Q: The target is the 23S rRNA (guanosine-2'-O-)-methyltransferase RlmB from unclassified Candidatus Hydrogenedentes, possibly just one domain of it. The binder is a 94-residue minibinder. These are the sequences at the outset.

Target: MGPFPYARMKDLLGAASATPLYIVLDGIRDAHNFGAIIRSAAALGASAVIAGGAGQSPINGQAARTSAGAVNRIPIALEHTLADVLQKLRAHGVPCIAAVASAETPVWACDFLKPTAVLFGNEGRGIEPEIVALCDSTVSVPLDRPMDSLNVSAAAVAVLYEAWRQRSAASAKTQCIEK
Starting binder: SKKAIIKILEKLIALHELAINVLFKKQTIAEDKVYDYEDQVAALEASGGDNSKEIAKLEAKIAKLMVPVYRFSSFMNAHYSIIFRYRQAIKKLQ

How does the starting design sit?

A: Two binder helices lie against the target. In helix 1, Phe24 rests on the target's Gln87, Lys88 and Ala91, and Gln27 hydrogen-bonds to its Asp84. Further along, binder acids face target bases: Glu31 pairs with Lys88, Asp32 with Lys10, and Glu38 and Asp39 with Arg8. Tyr35 lies over Arg8 and Lys10, and its backbone hydrogen-bonds to Arg8. In helix 2, Ser73 hydrogen-bonds to the target's Asp84, Tyr80 covers Ala83 and Leu134 and hydrogen-bonds to Gln87, Ser81 hydrogen-bonds to Glu130, and Phe84 sits on Pro129, Glu130 and Ala133. Every pose and every effect on binding here comes from a structure prediction model scoring the interface, not from an experiment.

Q: Take Asp36→Asn in helix 1. Asp36 has no steady contact with the target. Does losing its charge matter?

A: The mutant comes out behind in the prediction, so Asp36 stays. The model doesn't settle on a trustworthy pose for Asn36, and the contacts don't explain the loss. One possibility is that a negative charge near the target's Arg8 and Lys10 helps even without touching them.

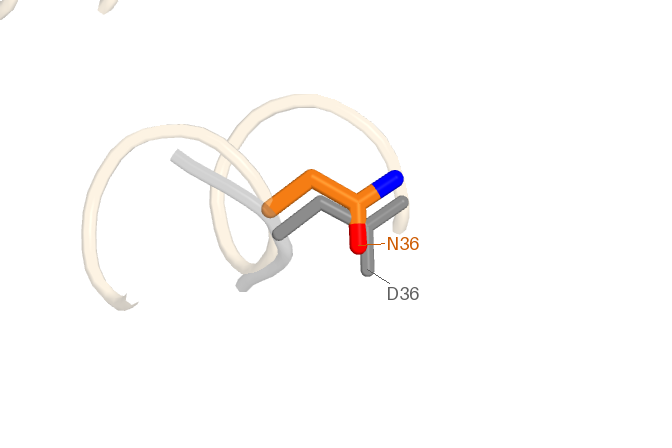
Close-up of Asp36→Asn, old side chain gray and new one orange, with no target residue near enough to be drawn. The close-ups each come from a single predicted structure, whose polar contacts are dashed; the description keeps to bonds found in a majority of the models.

Q: Next, Phe24→Tyr + Glu38→Trp + Tyr80→His. These residues cover the target's Gln87, Lys88 and Ala91, pair with Arg8, and cover Ala83 and Leu134, respectively.

A: This triple mutant underperforms by a wide margin in silico, and the running best is unchanged. Its pose is too uncertain to read new contacts from. Tryptophan can't replace glutamate's charge opposite Arg8, which may contribute, but the three replacements can't be separated.

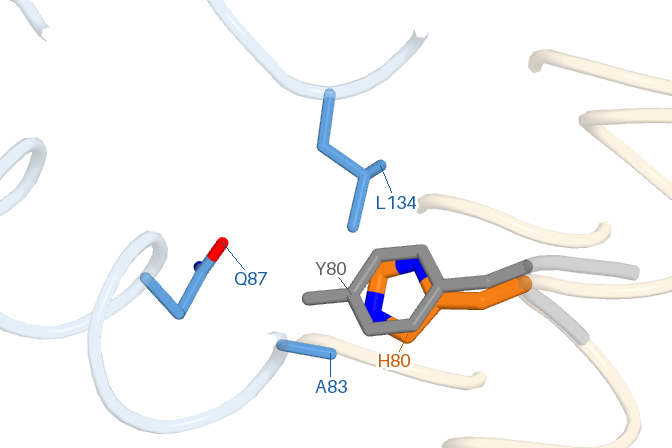
Close-up of Tyr80→His laid onto the earlier pose, with the target's Ala83, Gln87 and Leu134.

Q: What about Ser81→Ala in helix 2, where the serine hydrogen-bonds to the target's Glu130?

A: A predicted loss, and serine remains. The mutant's pose is unreliable, but alanine has no hydroxyl and so can't make that hydrogen bond, which is the likely reason.

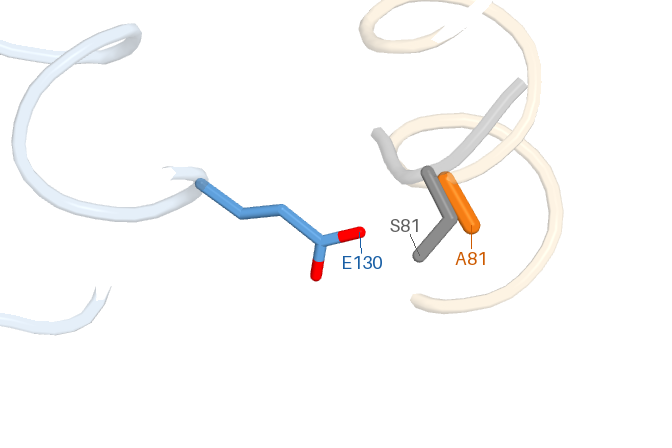
Close-up of Ser81→Ala laid onto the earlier pose, with the target's Glu130.

Q: Now Lys2→Asn + Ser73→Lys. Lys2 touches nothing on the target, while Ser73 hydrogen-bonds to its Asp84.

A: The mutant comes out far ahead in the prediction, and both replacements are carried forward. Lys73 forms salt bridges with the target's Glu79 and Asp84, though it also sits near the like-charged Lys88. The binder's Glu31 now lies close to Asp84, another pair of like charges. The new salt bridges probably drive the gain, since Asn2 still makes no contact, but the two weren't tried separately.

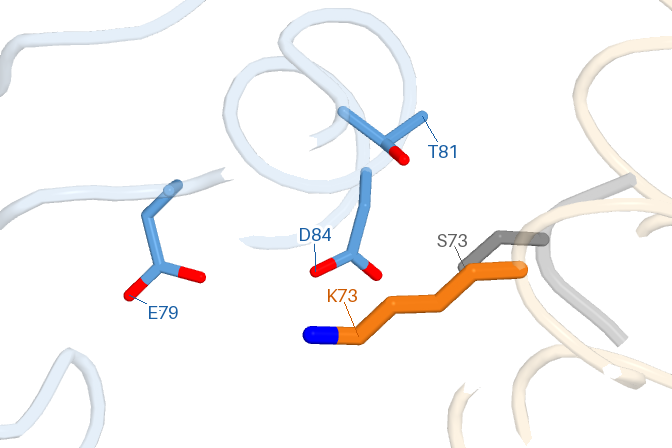
Close-up of Ser73→Lys with the target's Glu79, Thr81 and Asp84.

Q: On that new background, Phe24→Asn + Met76→Gln. Phe24 covers the target's Gln87, Lys88 and Ala91; Met76 only grazes Asp84.

A: A large predicted loss, so both original residues stay. The pose is not dependable. Asparagine is smaller and polar, a poor stand-in for an aromatic ring against Ala91, though Met76→Gln may share the blame.

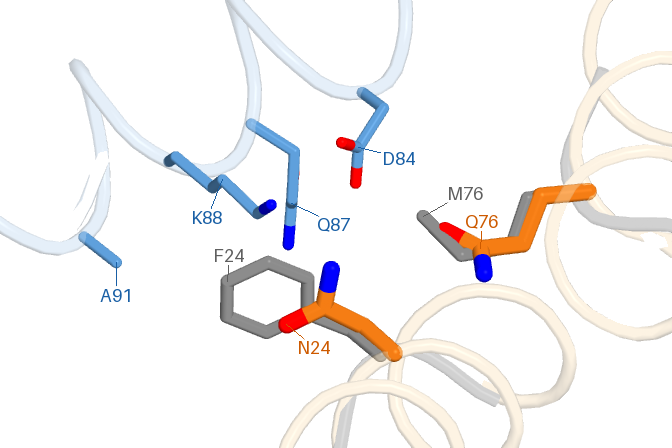
Close-up of Phe24→Asn + Met76→Gln laid onto the earlier pose, with the target's Asp84, Gln87, Lys88 and Ala91.

Q: Glu31→Asp keeps the negative charge. Glu31 pairs with the target's Lys88 but sits near its Asp84. Is the shorter acid enough?

A: The mutant underperforms badly in silico, and glutamate is kept. No firm pose emerges for Asp31. Its side chain is shorter, so it may not reach Lys88 as well.

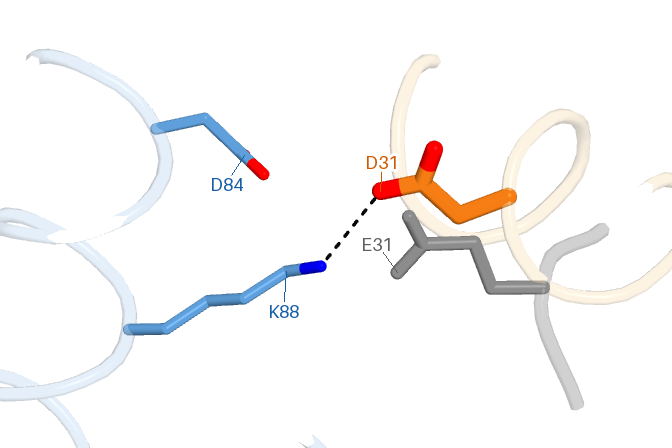
Close-up of Glu31→Asp with the target's Asp84 and Lys88.

Q: Then Tyr80→Arg. The tyrosine lies on the target's Ala83 and Leu134 and hydrogen-bonds to Gln87.

A: The arginine mutant outperforms the running best in silico and replaces it. Arg80 keeps all of those contacts, so they don't account for the gain. One change elsewhere may help: the binder's Lys73 no longer crowds the target's like-charged Lys88.

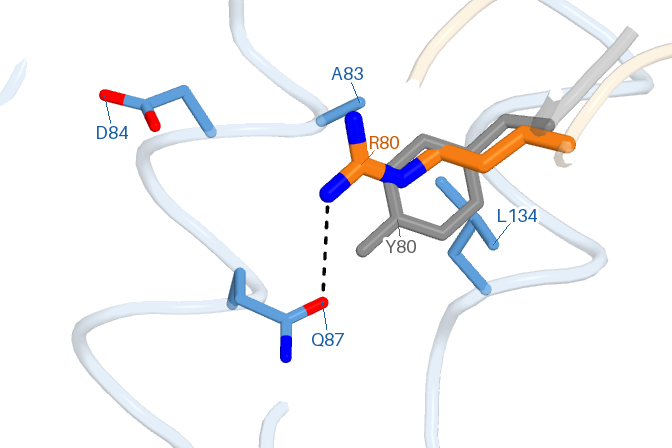
Close-up of Tyr80→Arg with the target's Ala83, Asp84, Gln87 and Leu134.

Q: Asp39→Ile + Arg80→Val puts greasy side chains at both places. Asp39 pairs with the target's Arg8, and Arg80 has the contacts just described.

A: This one falls far behind in the prediction, and neither replacement is kept. The pose can't be trusted in detail. Neither new side chain can form a salt bridge or a hydrogen bond, which plausibly hurts at both positions, in unknown proportion.

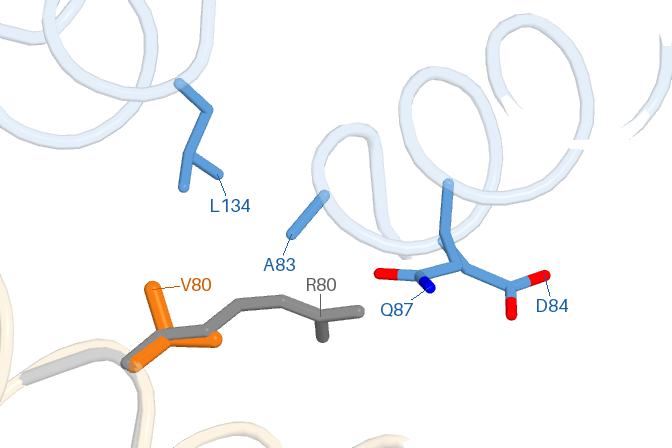
Close-up of Arg80→Val laid onto the earlier pose, with the target's Ala83, Asp84, Gln87 and Leu134.

Q: Consider Ile20→Tyr + Tyr35→Gln + Glu38→Tyr, all in helix 1. Ile20 brushes the target's Gln87, Tyr35 covers Arg8 and Lys10, and Glu38 pairs with Arg8.

A: Another steep predicted loss; the running best stands. With no reliable pose, the contacts can't assign blame. The mutant does give up both the aromatic ring at 35 and the acid at 38, beside two basic target residues.

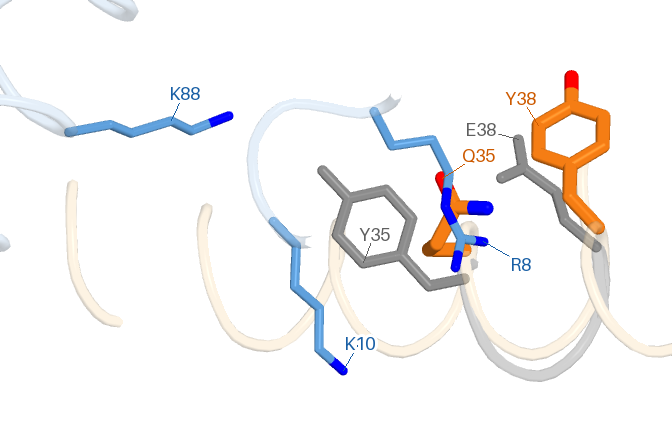
Close-up of Tyr35→Gln + Glu38→Tyr laid onto the earlier pose, with the target's Arg8, Lys10 and Lys88.

Q: Ala4→Ser + Glu17→Asn + Lys73→Ser returns position 73 to serine. Ala4 and Glu17 touch nothing, and Lys73 pairs with the target's Asp84.

A: The mutant comes out ahead, and all three replacements are carried forward. Ser73 hydrogen-bonds to Asp84 and rests on Thr81. Around it, the binder's Arg80 gains a salt bridge with Asp84, Tyr70 settles on His80, and Glu31 no longer crowds Asp84. Perhaps the smaller serine leaves Asp84 freer to pair with Arg80, but the trial doesn't isolate it.

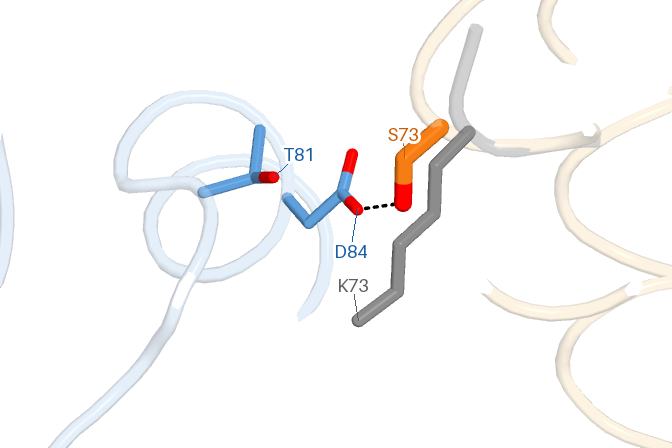
Close-up of Lys73→Ser with the target's Thr81 and Asp84.

Q: Lys11→Arg swaps one base for another at a helix 1 position that doesn't touch the target. Any effect?

A: It is level with the running best in the prediction, so lysine stays. Arg11 makes no contact either. Ser73 loses its touch on the target's Thr81, with no visible cost.

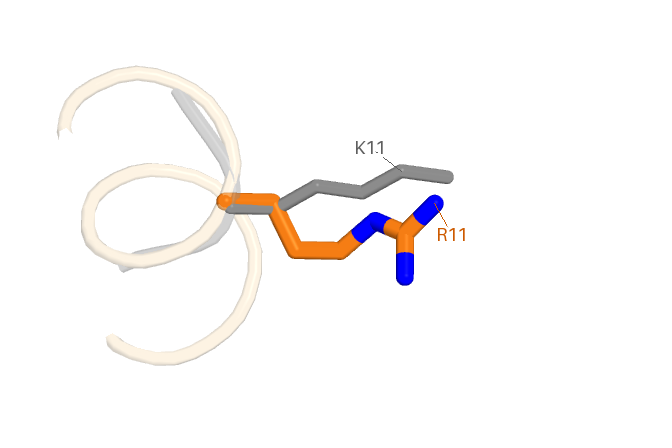
Close-up of Lys11→Arg, with no target residue near enough to be drawn.

Q: Glu31→Leu + Met76→Ile removes the acid that pairs with the target's Lys88 and reshapes the residue that skims Asp84.

A: A severe predicted loss, and both replacements are dropped. The pose is again unclear. Leucine can't pair with Lys88, a likely contributor, but the effect of Met76→Ile is unknown.

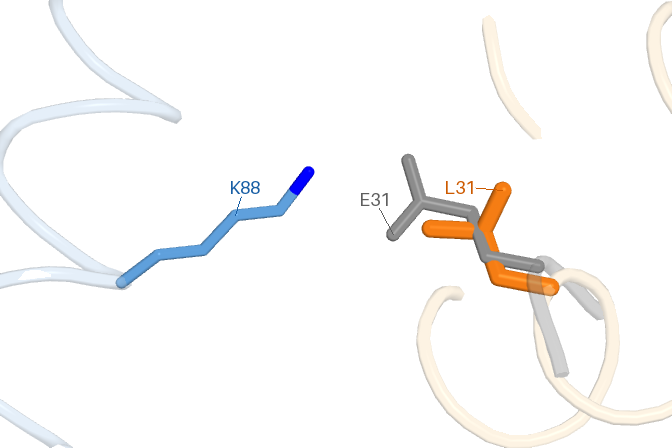
Close-up of Glu31→Leu laid onto the earlier pose, with the target's Lys88.

Q: Tyr35→His + Glu38→Lys changes the stretch facing the target's Arg8 and Lys10. Tyr35 covers both, and Glu38 pairs with Arg8.

A: The mutant lands far behind in silico, and the running best is retained. His35 keeps the tyrosine's contacts, including the backbone hydrogen bond. Lys38 has only a marginal contact with Arg8, so the lost salt bridge and the meeting of two positive charges are the likelier cause, though His35 isn't cleared.

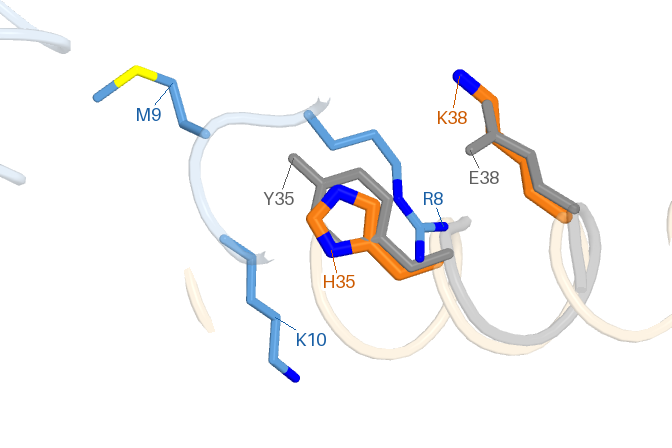
Close-up of Tyr35→His + Glu38→Lys with the target's Arg8, Met9 and Lys10.

Q: And Lys25→Ala, which trims a helix 1 side chain with no target contact?

A: No real predicted change, and lysine stays. Ala25 doesn't touch the target either, which fits the flat result.

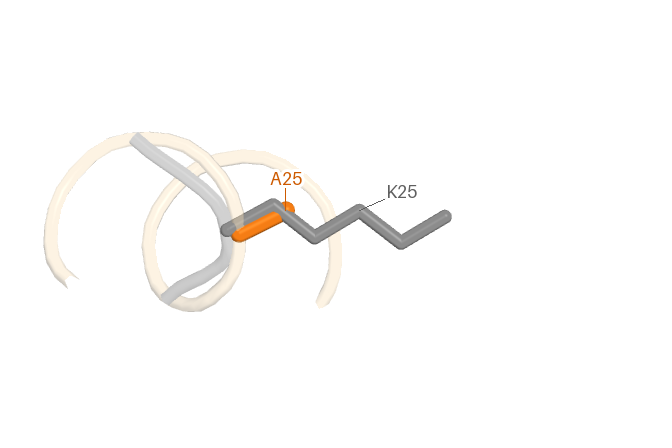
Close-up of Lys25→Ala, with no target residue near enough to be drawn.

Q: His16→Asn + Leu18→Arg also falls on helix 1 residues that don't reach the target. What happens?

A: The pair scores on a par with the running best and isn't adopted. Neither new side chain meets the target.

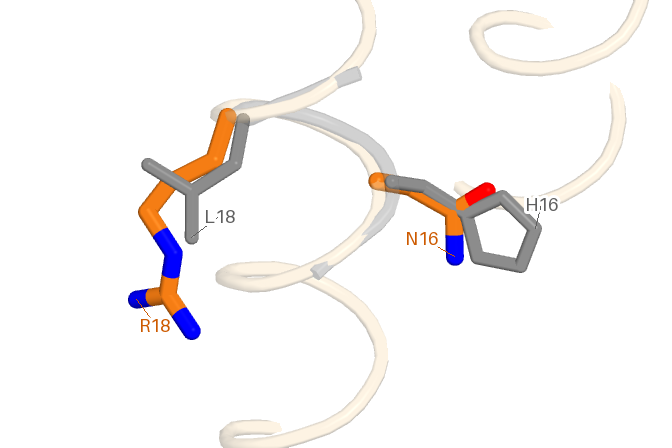
Close-up of His16→Asn + Leu18→Arg, with no target residue near enough to be drawn.

Q: Phe84→Met trades an aromatic ring for a flexible chain. Phe84 sits on the target's Pro129, Glu130 and Ala133.

A: The mutant underperforms heavily in silico, so phenylalanine stays. Met84 still lies on Pro129 and Glu130 but loses Ala133. Ser81's hydrogen bond to Glu130 and Ser73's contact with Thr81 go too. Methionine probably fills this spot less well than the ring.

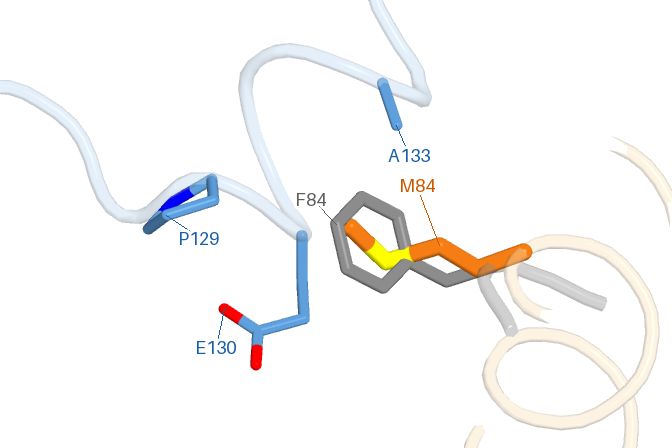
Close-up of Phe84→Met with the target's Pro129, Glu130 and Ala133.

Q: Which design is the overall best, then?

A: The one carrying Lys2→Asn, Ala4→Ser, Glu17→Asn and Tyr80→Arg, with serine at 73 as at the start. It is predicted to be far better than the starting design, with a confident interface.

Final binder: SNKSIIKILEKLIALHNLAINVLFKKQTIAEDKVYDYEDQVAALEASGGDNSKEIAKLEAKIAKLMVPVYRFSSFMNAHRSIIFRYRQAIKKLQ

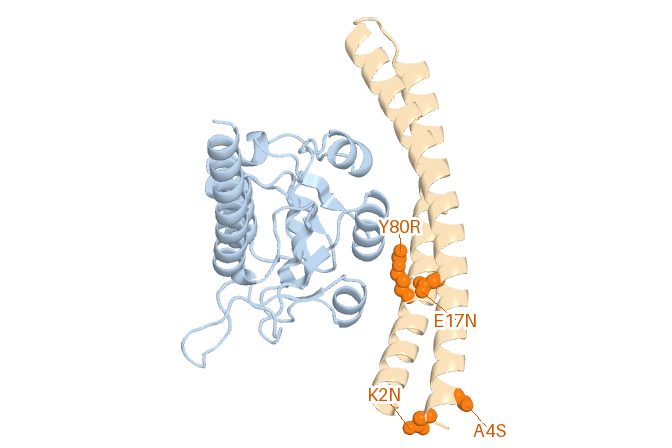
The whole final complex, target pale blue and binder pale orange, with the side chains that differ from the start as orange spheres.

Q: What does this target want from a binder?

A: The predictions favor acids on helix 1 facing the target's basic residues. Glu31 opposite Lys88 is the clearest case, since even aspartate fares far worse. Glu38 and Asp39 opposite Arg8 look similar, but they were only replaced alongside other residues. Asp32, paired with Lys10, was never tested.

Aromatic residues seem to suit the flatter contacts. Phe84 against Pro129 and Ala133 is supported by a single replacement; Phe24 near Ala91 and Tyr35 over Arg8 and Lys10 rest on combined ones. On helix 2, position 80 favors arginine, which can lie along Ala83 and Leu134 while reaching Gln87 and Asp84. Position 81 favors a side chain that can hydrogen-bond to Glu130. Position 73 accepts serine or lysine, depending on its neighbors.

What to avoid is stripping charge from the acids near Arg8 and Lys88, or placing a base opposite Arg8. Positions that don't touch the target, such as 11 and 25, tolerate change, but Asp36 warns that lack of contact doesn't guarantee freedom.